User: The target is a predicted Fe-Mo cluster-binding protein of the NifX family, from Campylobacterota: MRVVYPTDENMGYLSRRGAHFGKAKFYTIIILEDGKIVDVDVIENPGHSSGACANAVSNIMALNPDALVVSGIGGSPAAKFAEAGLDVYYDPESPTVEKSIEKLLKNELKNISGQGTCSAH

The starting binder is an antibody Fv: VH: QVQLVQSGAEVKKPGASVKVSCETSGYTFTGDNSSWVRQAPGHGLEWMGWINPNLGETNYAQKLQGRVTMTTDTSTSTAYMELRSLRSDDTAVYYCARSRPGRRSLDYWGQGTLVTVSS VL: DIQMTQSPSSVSASVGDRVTITCRASQGIRNKLAWFQHKPGKAPKLLIYAASTLQSGVPSRFSGSGSGTDFTLTISSLQPEDFATYYCQQYFLQRLTFGQGTRLEIK

Backbone model:
């Protein structure tokens, strides 16, 4: 299972998670087998300085992901990921990929495919 | 060894409800979703819904919205499916199955529960 | 919801034959396709997931191929125990759907 994390660092699964999925410096790709991390790739986000919706969706889908884990996502990109069949999980709390992966493997993260997470405050 | 053991066959009248249980063992119950699938005589497999036993989140087949409730008891590692307002075309074998949250493939199945709805 | 259409509805074949079954999705589903074997009186059995990944414990004579909308299950040398109904199932969306099934009969 290929899980994509937007991250602010190139530190593998120890990387700090990015607040916005489209503006993060990196995409960290976690390969899971039988509930264990078996490989990690880190890719620079080519759209780091560009718009978050259209380019970010295609850039992430080009990584052949099974899932995306976000700290927040707007309704429009969430709908586009759902149309593309990508599972989108919501983790607003974990500071690092490692801590978020622990929650994902415990089935503690909500699947928000097609739903935005933006709060009005 | 992963096992899913379902409750026994039931006979119901139209308008009644049925609740099928699925007791699991050999895996961490809350770590995976539970799905329900049925097969009417002469028909193919029909997916009914899934439940996340850790969060209580559910997703039901559109045709069954409003008639089905899926629940779990984590203290007994048991999933439940309740179908209300039964009709004769609800006669089927009902299966529970395990699905991983990120993969959604149904890798282990219960033995099935025959529910007969007749007047 | 995504409709899954299998072909043929039934097939009759001999032990040792190569058998192919097709499955078409009403929209692109990438590789989010599973194949199941179902025998009367038993629970369905997962054969293949991710279109082509063989489930642990499934004989290597089973293989899957395809992506997007068109998928194929192949049994390279049919055995007597392969008499069953076969279902494809998409898990591209959260609401899962099965194909109508293909009944494999042994001559």
């Amino acid at each position: 299972m290929r899980v994509v994390y937007p991250t602010d660092e190139n530190m593998g699964y120890l990387s700090r998670r990015g607040a916005h999925f489209g503006k993060a410096k990196f995409y960290t790709i976690i390969i899971l087998e039988d509930g264990k991390i078996v490989d990690v790739d880190v890719i620079e986000n080519p759209g780091h300085s560009s718009g978050a919706c259209a380019n970010a969706v295609s850039n992430i889908m080009a990584l052949n992901p099974d899932a995306l884990v976000v700290s927040g996502i707007g309704g429009s990109p969430a709908a586009k990921f759902a149309e593309a069949g990508l599972d989108v999980y919501y983790d607003p709390e974990s500071p690092t990929v490692e801590k978020s992966i622990e929650k994902l493997l415990k089935n503690e993260l909500k699947n928000i495919s097609g739903q935005g997470t933006c709060s009005a405050h | 060894q992963v096992q899913l053991v379902q409750s026994g066959a039931e006979v119901k009248k139209p308008g009644a409800s049925v609740k099928v249980s699925c007791e699991t063992s050999g895996y961490t119950f809350t770590g995976d979703n539970s799905s329900w699938v049925r097969q009417a005589p002469g028909h193919g497999l029909e997916w009914m819904g899934w439940i996340n036993p850790n969060l209580g989140e559910t997703n039901y087949a559109q045709k069954l919205q409003g008639r089905v409730t899926m629940t779990t008891d984590t203290s007994t590692s048991t999933a439940y499916m309740e179908l209300r307002s039964l009709r004769s075309d609800d006669t089927a074998v009902y299966y529970c199955a395990r699905s991983r949250p990120g993969r959604r493939s149904l890798d282990y199945w219960g033995q099935g529960t025959l529910v007969t709805v007749s007047s | 919801d995504i409709q899954m259409t299998q072909s043929p509805s039934s097939v009759s074949a001999s032990v040792g034959d190569r058998v192919t079954i097709t499955c078409r999705a009403s929209q692109g589903i990438r590789n989010k396709l599973a194949w199941f074997q179902h025998k009367p009186g038993k629970a369905p059995k997962l054969l293949i997931y991710a279109a082509s990944t063989l489930q642990s414990g499934v004989p290597s004579r089973f293989s899957g191929s395809g992506s997007g909308t068109d998928f194929t299950l192949t049994i390279s040398s049919l055995q007597p125990e392969d008499f069953a109904t076969y279902y494809c199932q998409q898990y591209f969306l959260q609401r899962l759907t099965f194909g109508q099934g293909t009944r494999l009969e042994i001559k």

Where do they meet?

Reply: The site spans the target's loops around D66, D87 and N107 to S113, with adjoining helices and strands. All structures and outcomes here are model predictions, plausible but untested by experiment. Numbering is sequential along each chain, with H: for heavy, L: for light and no prefix for the target.

At the start, H:T30, H:N33 and H:N52 hydrogen-bond to N107, and H:L55 rests against E108 and K110. H:R104 and L:K32 form salt bridges with D87 and D66, respectively, while L:R30 hydrogen-bonds to the P65 backbone.

User: What does H:G31H/H:D32N/H:R104F do?

Reply: Predicted affinity decreases. In CDR-H1, the histidine packs against K106, which glycine only grazed, and position 32 stays marginal. In CDR-H3, phenylalanine cannot replace the salt bridge to D87 and finds no lasting contact. That loss is a plausible cause, though the H:T30 bond to N107 also goes. The starting design remains the incumbent, the best so far.

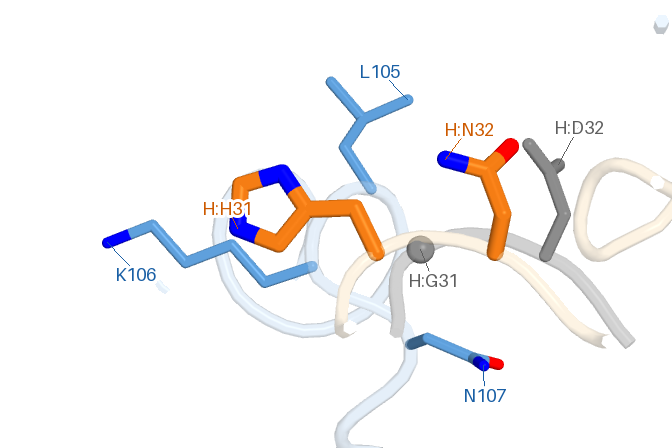
H:G31H and H:D32N beside L105, K106 and N107, with old side chains gray, new ones orange and target residues blue, as in all close-ups. Only one of the repeated predictions is pictured each time, with dashes for its possible hydrogen bonds; some don't hold up in repeat predictions, and the text doesn't count them.

User: And H:G31Y/H:G102I?

Reply: This variant is more likely to bind, by the model, and becomes the incumbent. The tyrosine lies against K106. In CDR-H3, a backbone hydrogen bond from glycine to Y89 gives way to isoleucine packing against M1, Y89 and L104. Both substitutions add side chains where there were none, probably burying more nonpolar surface, but their contributions cannot be separated.

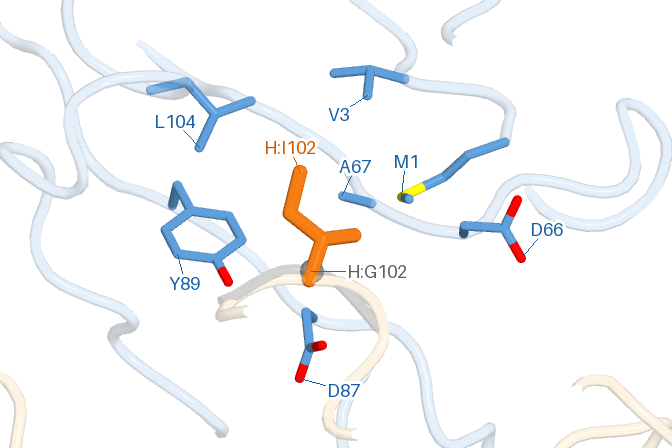
H:G102I among M1, V3, D66, A67, D87, Y89 and L104.

User: How does H:R104K/H:L106A fare?

Reply: Predicted affinity increases, and both substitutions are carried forward. Lysine keeps the positive charge and the salt bridge to D87, while H:106 has no stable target contact as either leucine or alanine. The contacts do not explain the gain.

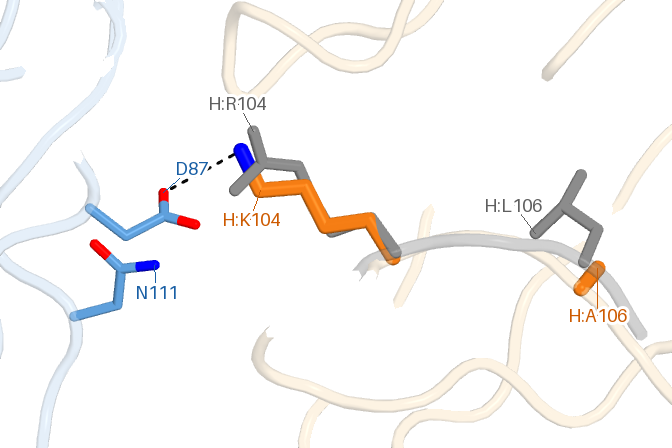
H:R104K and H:L106A with D87 and N111.

User: What about H:D32N/L:R30E?

Reply: By the model, it is much less likely to bind. H:32 still only brushes N107. In CDR-L1, glutamate gives up the arginine's bond to the P65 backbone and puts a negative charge near D66. Repulsion and the lost bond probably outweigh the hydrogen bonds that H:T30 and H:N54 gain to N107.

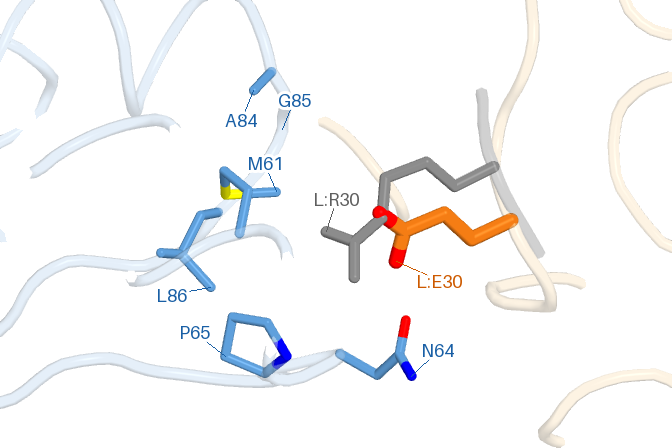
L:R30E near M61, N64, P65, A84, G85 and L86.

User: And H:L55K/L:R30Y?

Reply: Predicted affinity decreases sharply. In CDR-H2, leucine packed against E108, L109 and K110, whereas lysine hardly reaches E108, despite their opposite charges. The tyrosine settles against A84 in place of the bond to P65. Either loss could matter.

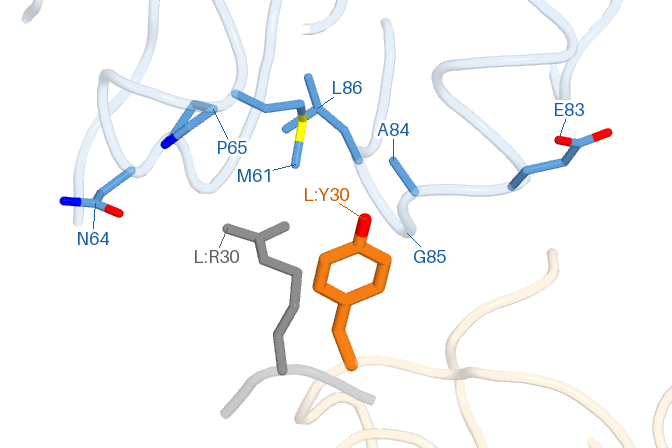
L:R30Y with M61, N64, P65 and E83 to L86.

User: What happens with H:T30V/L:K32V?

Reply: The variant is less likely to bind, by the model. H:30 only skims K106 and N107 before and after. The clearer change is at L:32, where the short, uncharged valine loses the salt bridge to D66. L:R30 also moves its hydrogen bond from the backbone of P65 to that of A84, which suggests these neighboring basic residues work together.

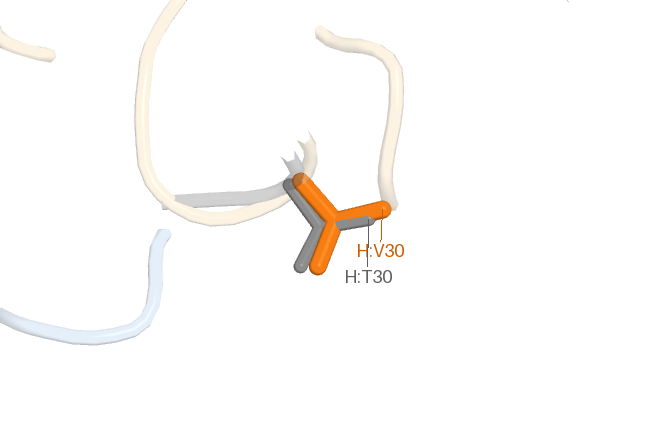
H:T30V, with no target residue near enough to draw.

User: And H:Y31D/L:K32D?

Reply: There is a large decrease in predicted affinity. Aspartate at H:31 gives up the packing against K106 and forms no salt bridge in return. At L:32, the bridge to D66 is replaced by a glancing contact with G85. An acid seems poorly suited to this acidic part of the target, though both substitutions remove a contact.

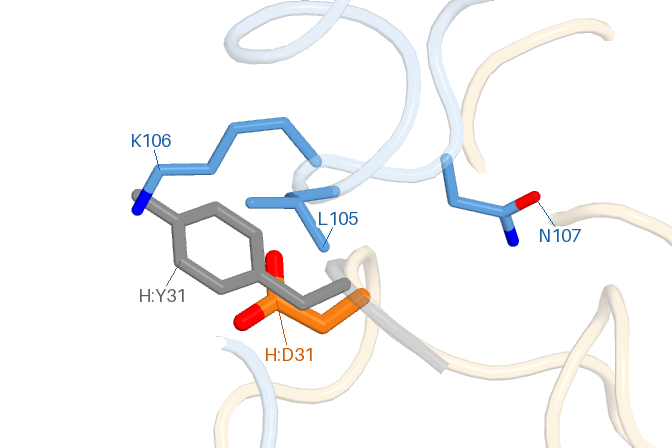
H:Y31D beside L105, K106 and N107.

User: What does H:Y31T/H:L55A give?

Reply: Predicted affinity decreases. Threonine still packs against K106, but alanine keeps only K110 of the leucine's partners, losing E108 and L109. Smaller side chains probably cover less surface, and new contacts from H:N54 and H:E57 do not appear to compensate.

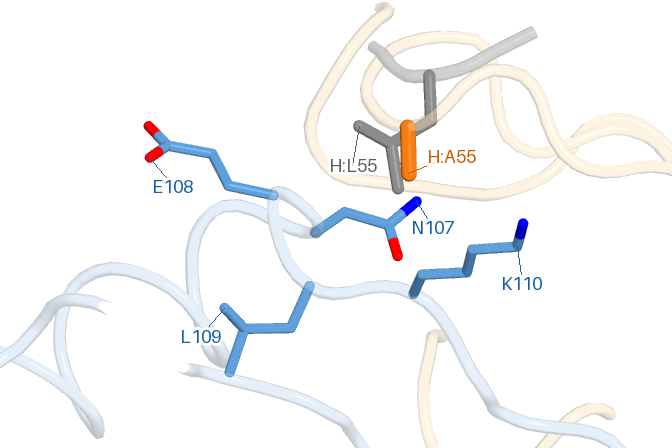
H:L55A against N107, E108, L109 and K110.

User: How about H:Y31Q/L:R30W?

Reply: The model makes this one far less likely to bind. Glutamine preserves contact with K106. Tryptophan packs against M61 instead of bonding to P65, and a hydrogen bond from L:Q94 to S113 disappears. Nonpolar bulk seems a poor exchange for the arginine, although losing the tyrosine may contribute.

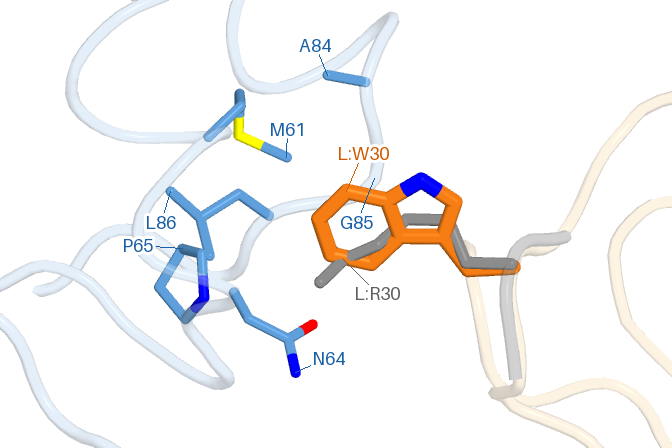
L:R30W near M61, N64, P65, A84, G85 and L86.

User: And H:Y31W/H:D32T?

Reply: Here predicted affinity decreases. Tryptophan packs against K106 as tyrosine did, and threonine is as peripheral to N107 as aspartate was. Elsewhere, H:T30 gains a backbone bond to N107 while L:Q94 loses its bond to S113. These contacts offer no clear explanation.

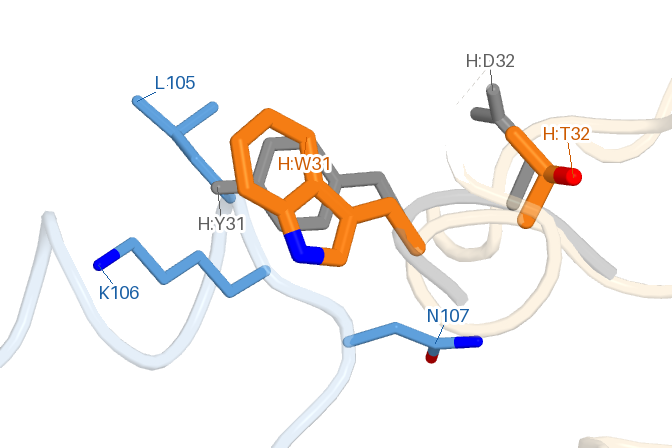
H:Y31W and H:D32T beside L105, K106 and N107.

User: What about H:Y31F/H:N52D?

Reply: Binding becomes much less likely, by the model. Phenylalanine retains the K106 contact. In CDR-H2, asparagine bonded to both the side chain and backbone of N107, but aspartate, lacking the amide's hydrogen-bond donor, keeps only the side-chain bond. The bonds from H:N33 to N107 and H:N54 to K106 also go, as does H:L55 packing against E108. Despite new bonds to N107 from H:T30 and H:N54, disruption of this network is the likeliest cause.

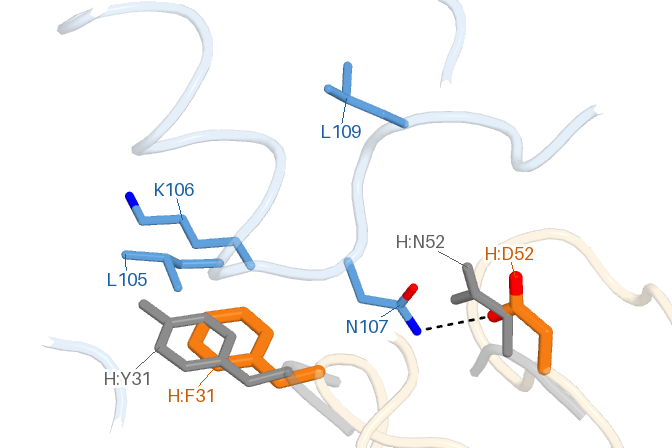
H:Y31F and H:N52D with L105, K106, N107 and L109.

User: And H:D32N/H:I102V/L:R30S?

Reply: Predicted affinity decreases greatly. H:32 remains marginal, and valine touches M1, Y89 and L104 as isoleucine did, though with one carbon fewer. Serine loses the bond to P65 and scarcely reaches A84. That is the most visible loss, but looser packing at H:102 could add to it.

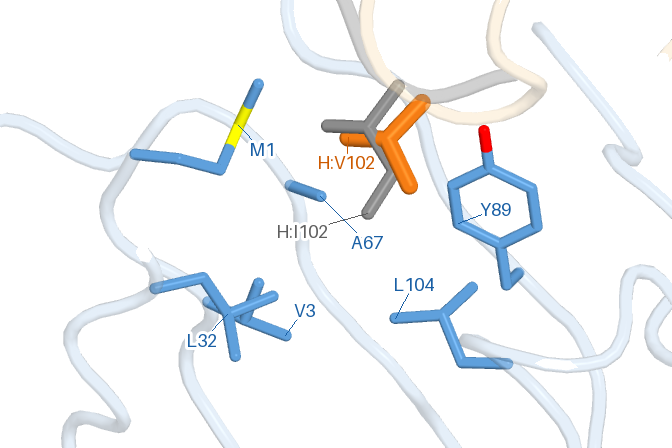
H:I102V among the target's M1, V3, L32, A67, Y89 and L104.

User: What does H:D32E/H:E57I do?

Reply: It is far less likely to bind, by the model. H:32 still just grazes N107. In CDR-H2, isoleucine packs against K110, where glutamate only brushed K110 and N111. However, the binder shifts on the target, H:N52 loses its bond to the N107 backbone, and H:L55 leaves E108 and L109. The local gain seems to be outweighed, and either substitution could cause the shift.

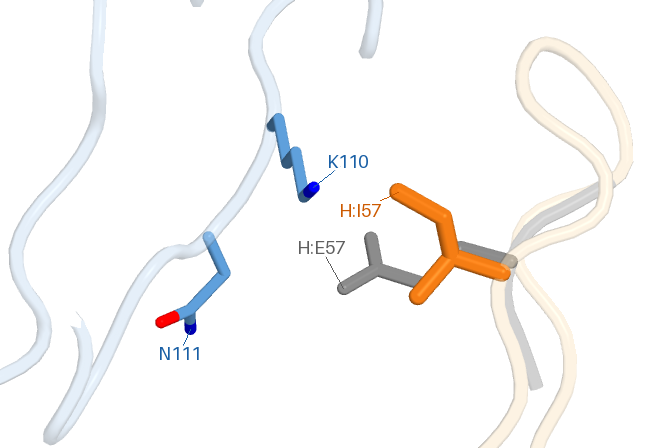
H:E57I beside K110 and N111.

User: And H:K104R/L:R30E?

Reply: Predicted affinity shows a steep decrease. The restored arginine at H:104 keeps the salt bridge to D87, while glutamate at L:30 loses the P65 bond and makes only faint contact with A84. The light-chain change is the stronger suspect, though this also undoes part of an earlier favorable pair.

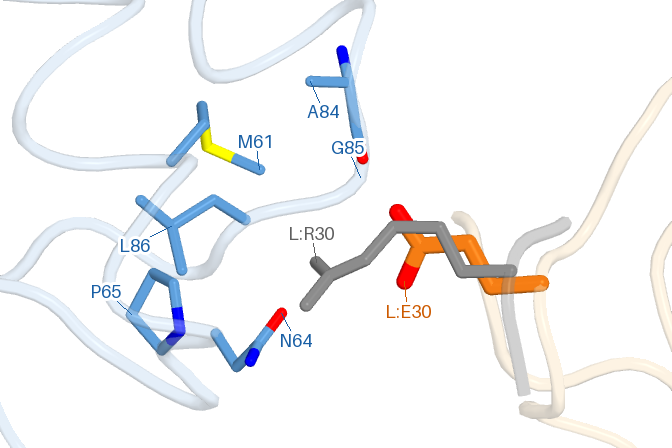
L:R30E with M61, N64, P65, A84, G85 and L86.

User: How does L:R30F/L:Q94S/L:R95N fare?

Reply: By the model, it is much less likely to bind. Phenylalanine trades the P65 bond for packing against A84. In CDR-L3, glutamine hydrogen-bonded to D87, N111 and S113, whereas the shorter serine only brushes S113. L:95 makes no lasting contact either way, and H:L55 slips off L109. The lost polar contacts probably account for much of the drop.

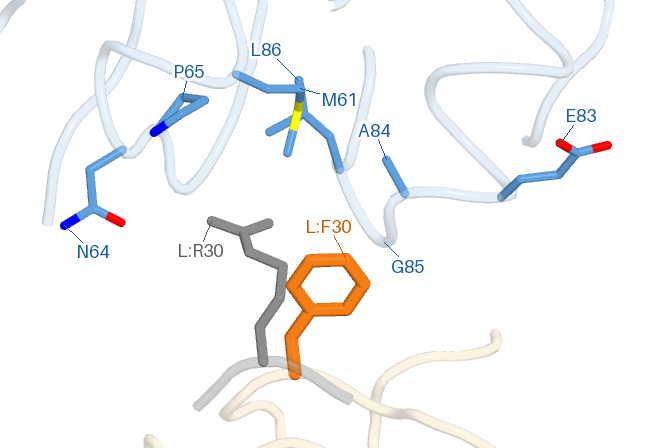
L:R30F near M61, N64, P65 and E83 to L86.

User: And H:L55I/H:E57Q/H:R100E?

Reply: Predicted affinity increases, making this the incumbent. Isoleucine keeps the packing against E108 and K110, though not L109. Glutamine turns a marginal position into one that packs against K110 and N111 and hydrogen-bonds to the N111 backbone, plausibly through its amide. In CDR-H3, glutamate just grazes M1, where arginine had no stable contact. H:I102 also extends its packing to D66 and A67, and H:N54 settles against N107. No single substitution can be given the credit.

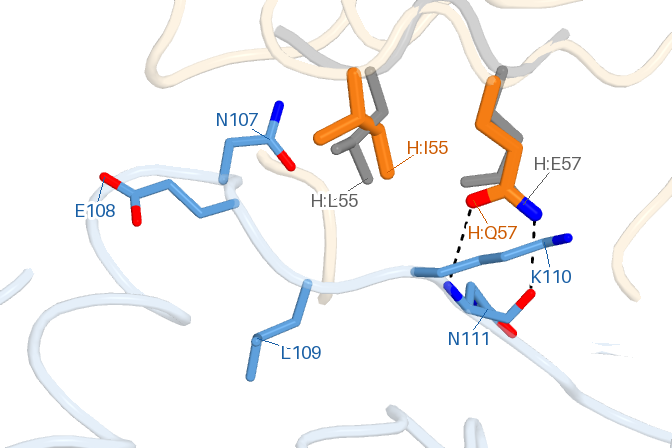
H:L55I and H:E57Q along N107 to N111.

User: Which design is best overall?

Reply: The one carrying H:G31Y/H:L55I/H:E57Q/H:R100E/H:G102I/H:R104K/H:L106A, with the light chain unchanged. Its interface is confidently predicted, and by the model it is far more likely to bind than the start.

Its sequence is: VH: QVQLVQSGAEVKKPGASVKVSCETSGYTFTYDNSSWVRQAPGHGLEWMGWINPNIGQTNYAQKLQGRVTMTTDTSTSTAYMELRSLRSDDTAVYYCARSEPIRKSADYWGQGTLVTVSS VL: DIQMTQSPSSVSASVGDRVTITCRASQGIRNKLAWFQHKPGKAPKLLIYAASTLQSGVPSRFSGSGSGTDFTLTISSLQPEDFATYYCQQYFLQRLTFGQGTRLEIK

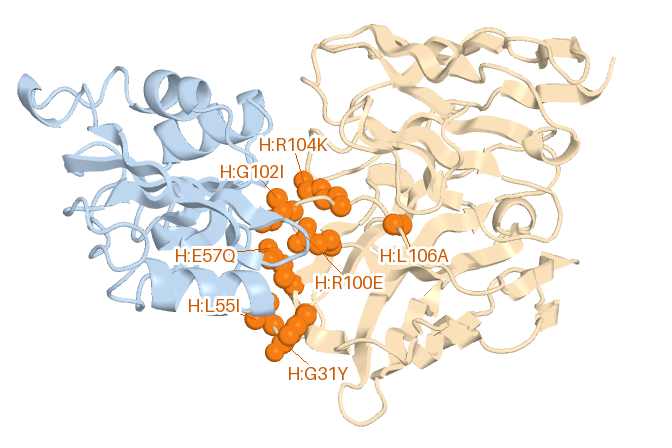
The whole final complex, with the target pale blue, the binder pale orange and side chains that differ from the start as orange spheres.

User: So what does this target want from a binder?

Reply: Since substitutions always come in groups, each preference is an inference. The predictions favor neutral amides at H:33, H:52 and H:54 to hydrogen-bond around K106 and N107, and glutamines at H:57 and L:94 to reach N111. They favor branched nonpolar side chains at H:102, against M1, Y89 and L104, and at H:55, against E108 and K110, along with tyrosine at H:31 against K106. Positive charges suit the acidic patch: H:K104 for D87, L:K32 for D66, and L:R30 at the neighboring P65 backbone.

The predictions disfavor replacing L:R30, whether with acidic, aromatic or small residues, and removing either salt bridge. They also argue against aspartate at H:52, lysine or alanine at H:55, and a shorter side chain at L:94. Every variant that replaces H:Y31 or H:D32 also fares worse, although H:D32 hardly touches the target and the accompanying substitutions may be responsible.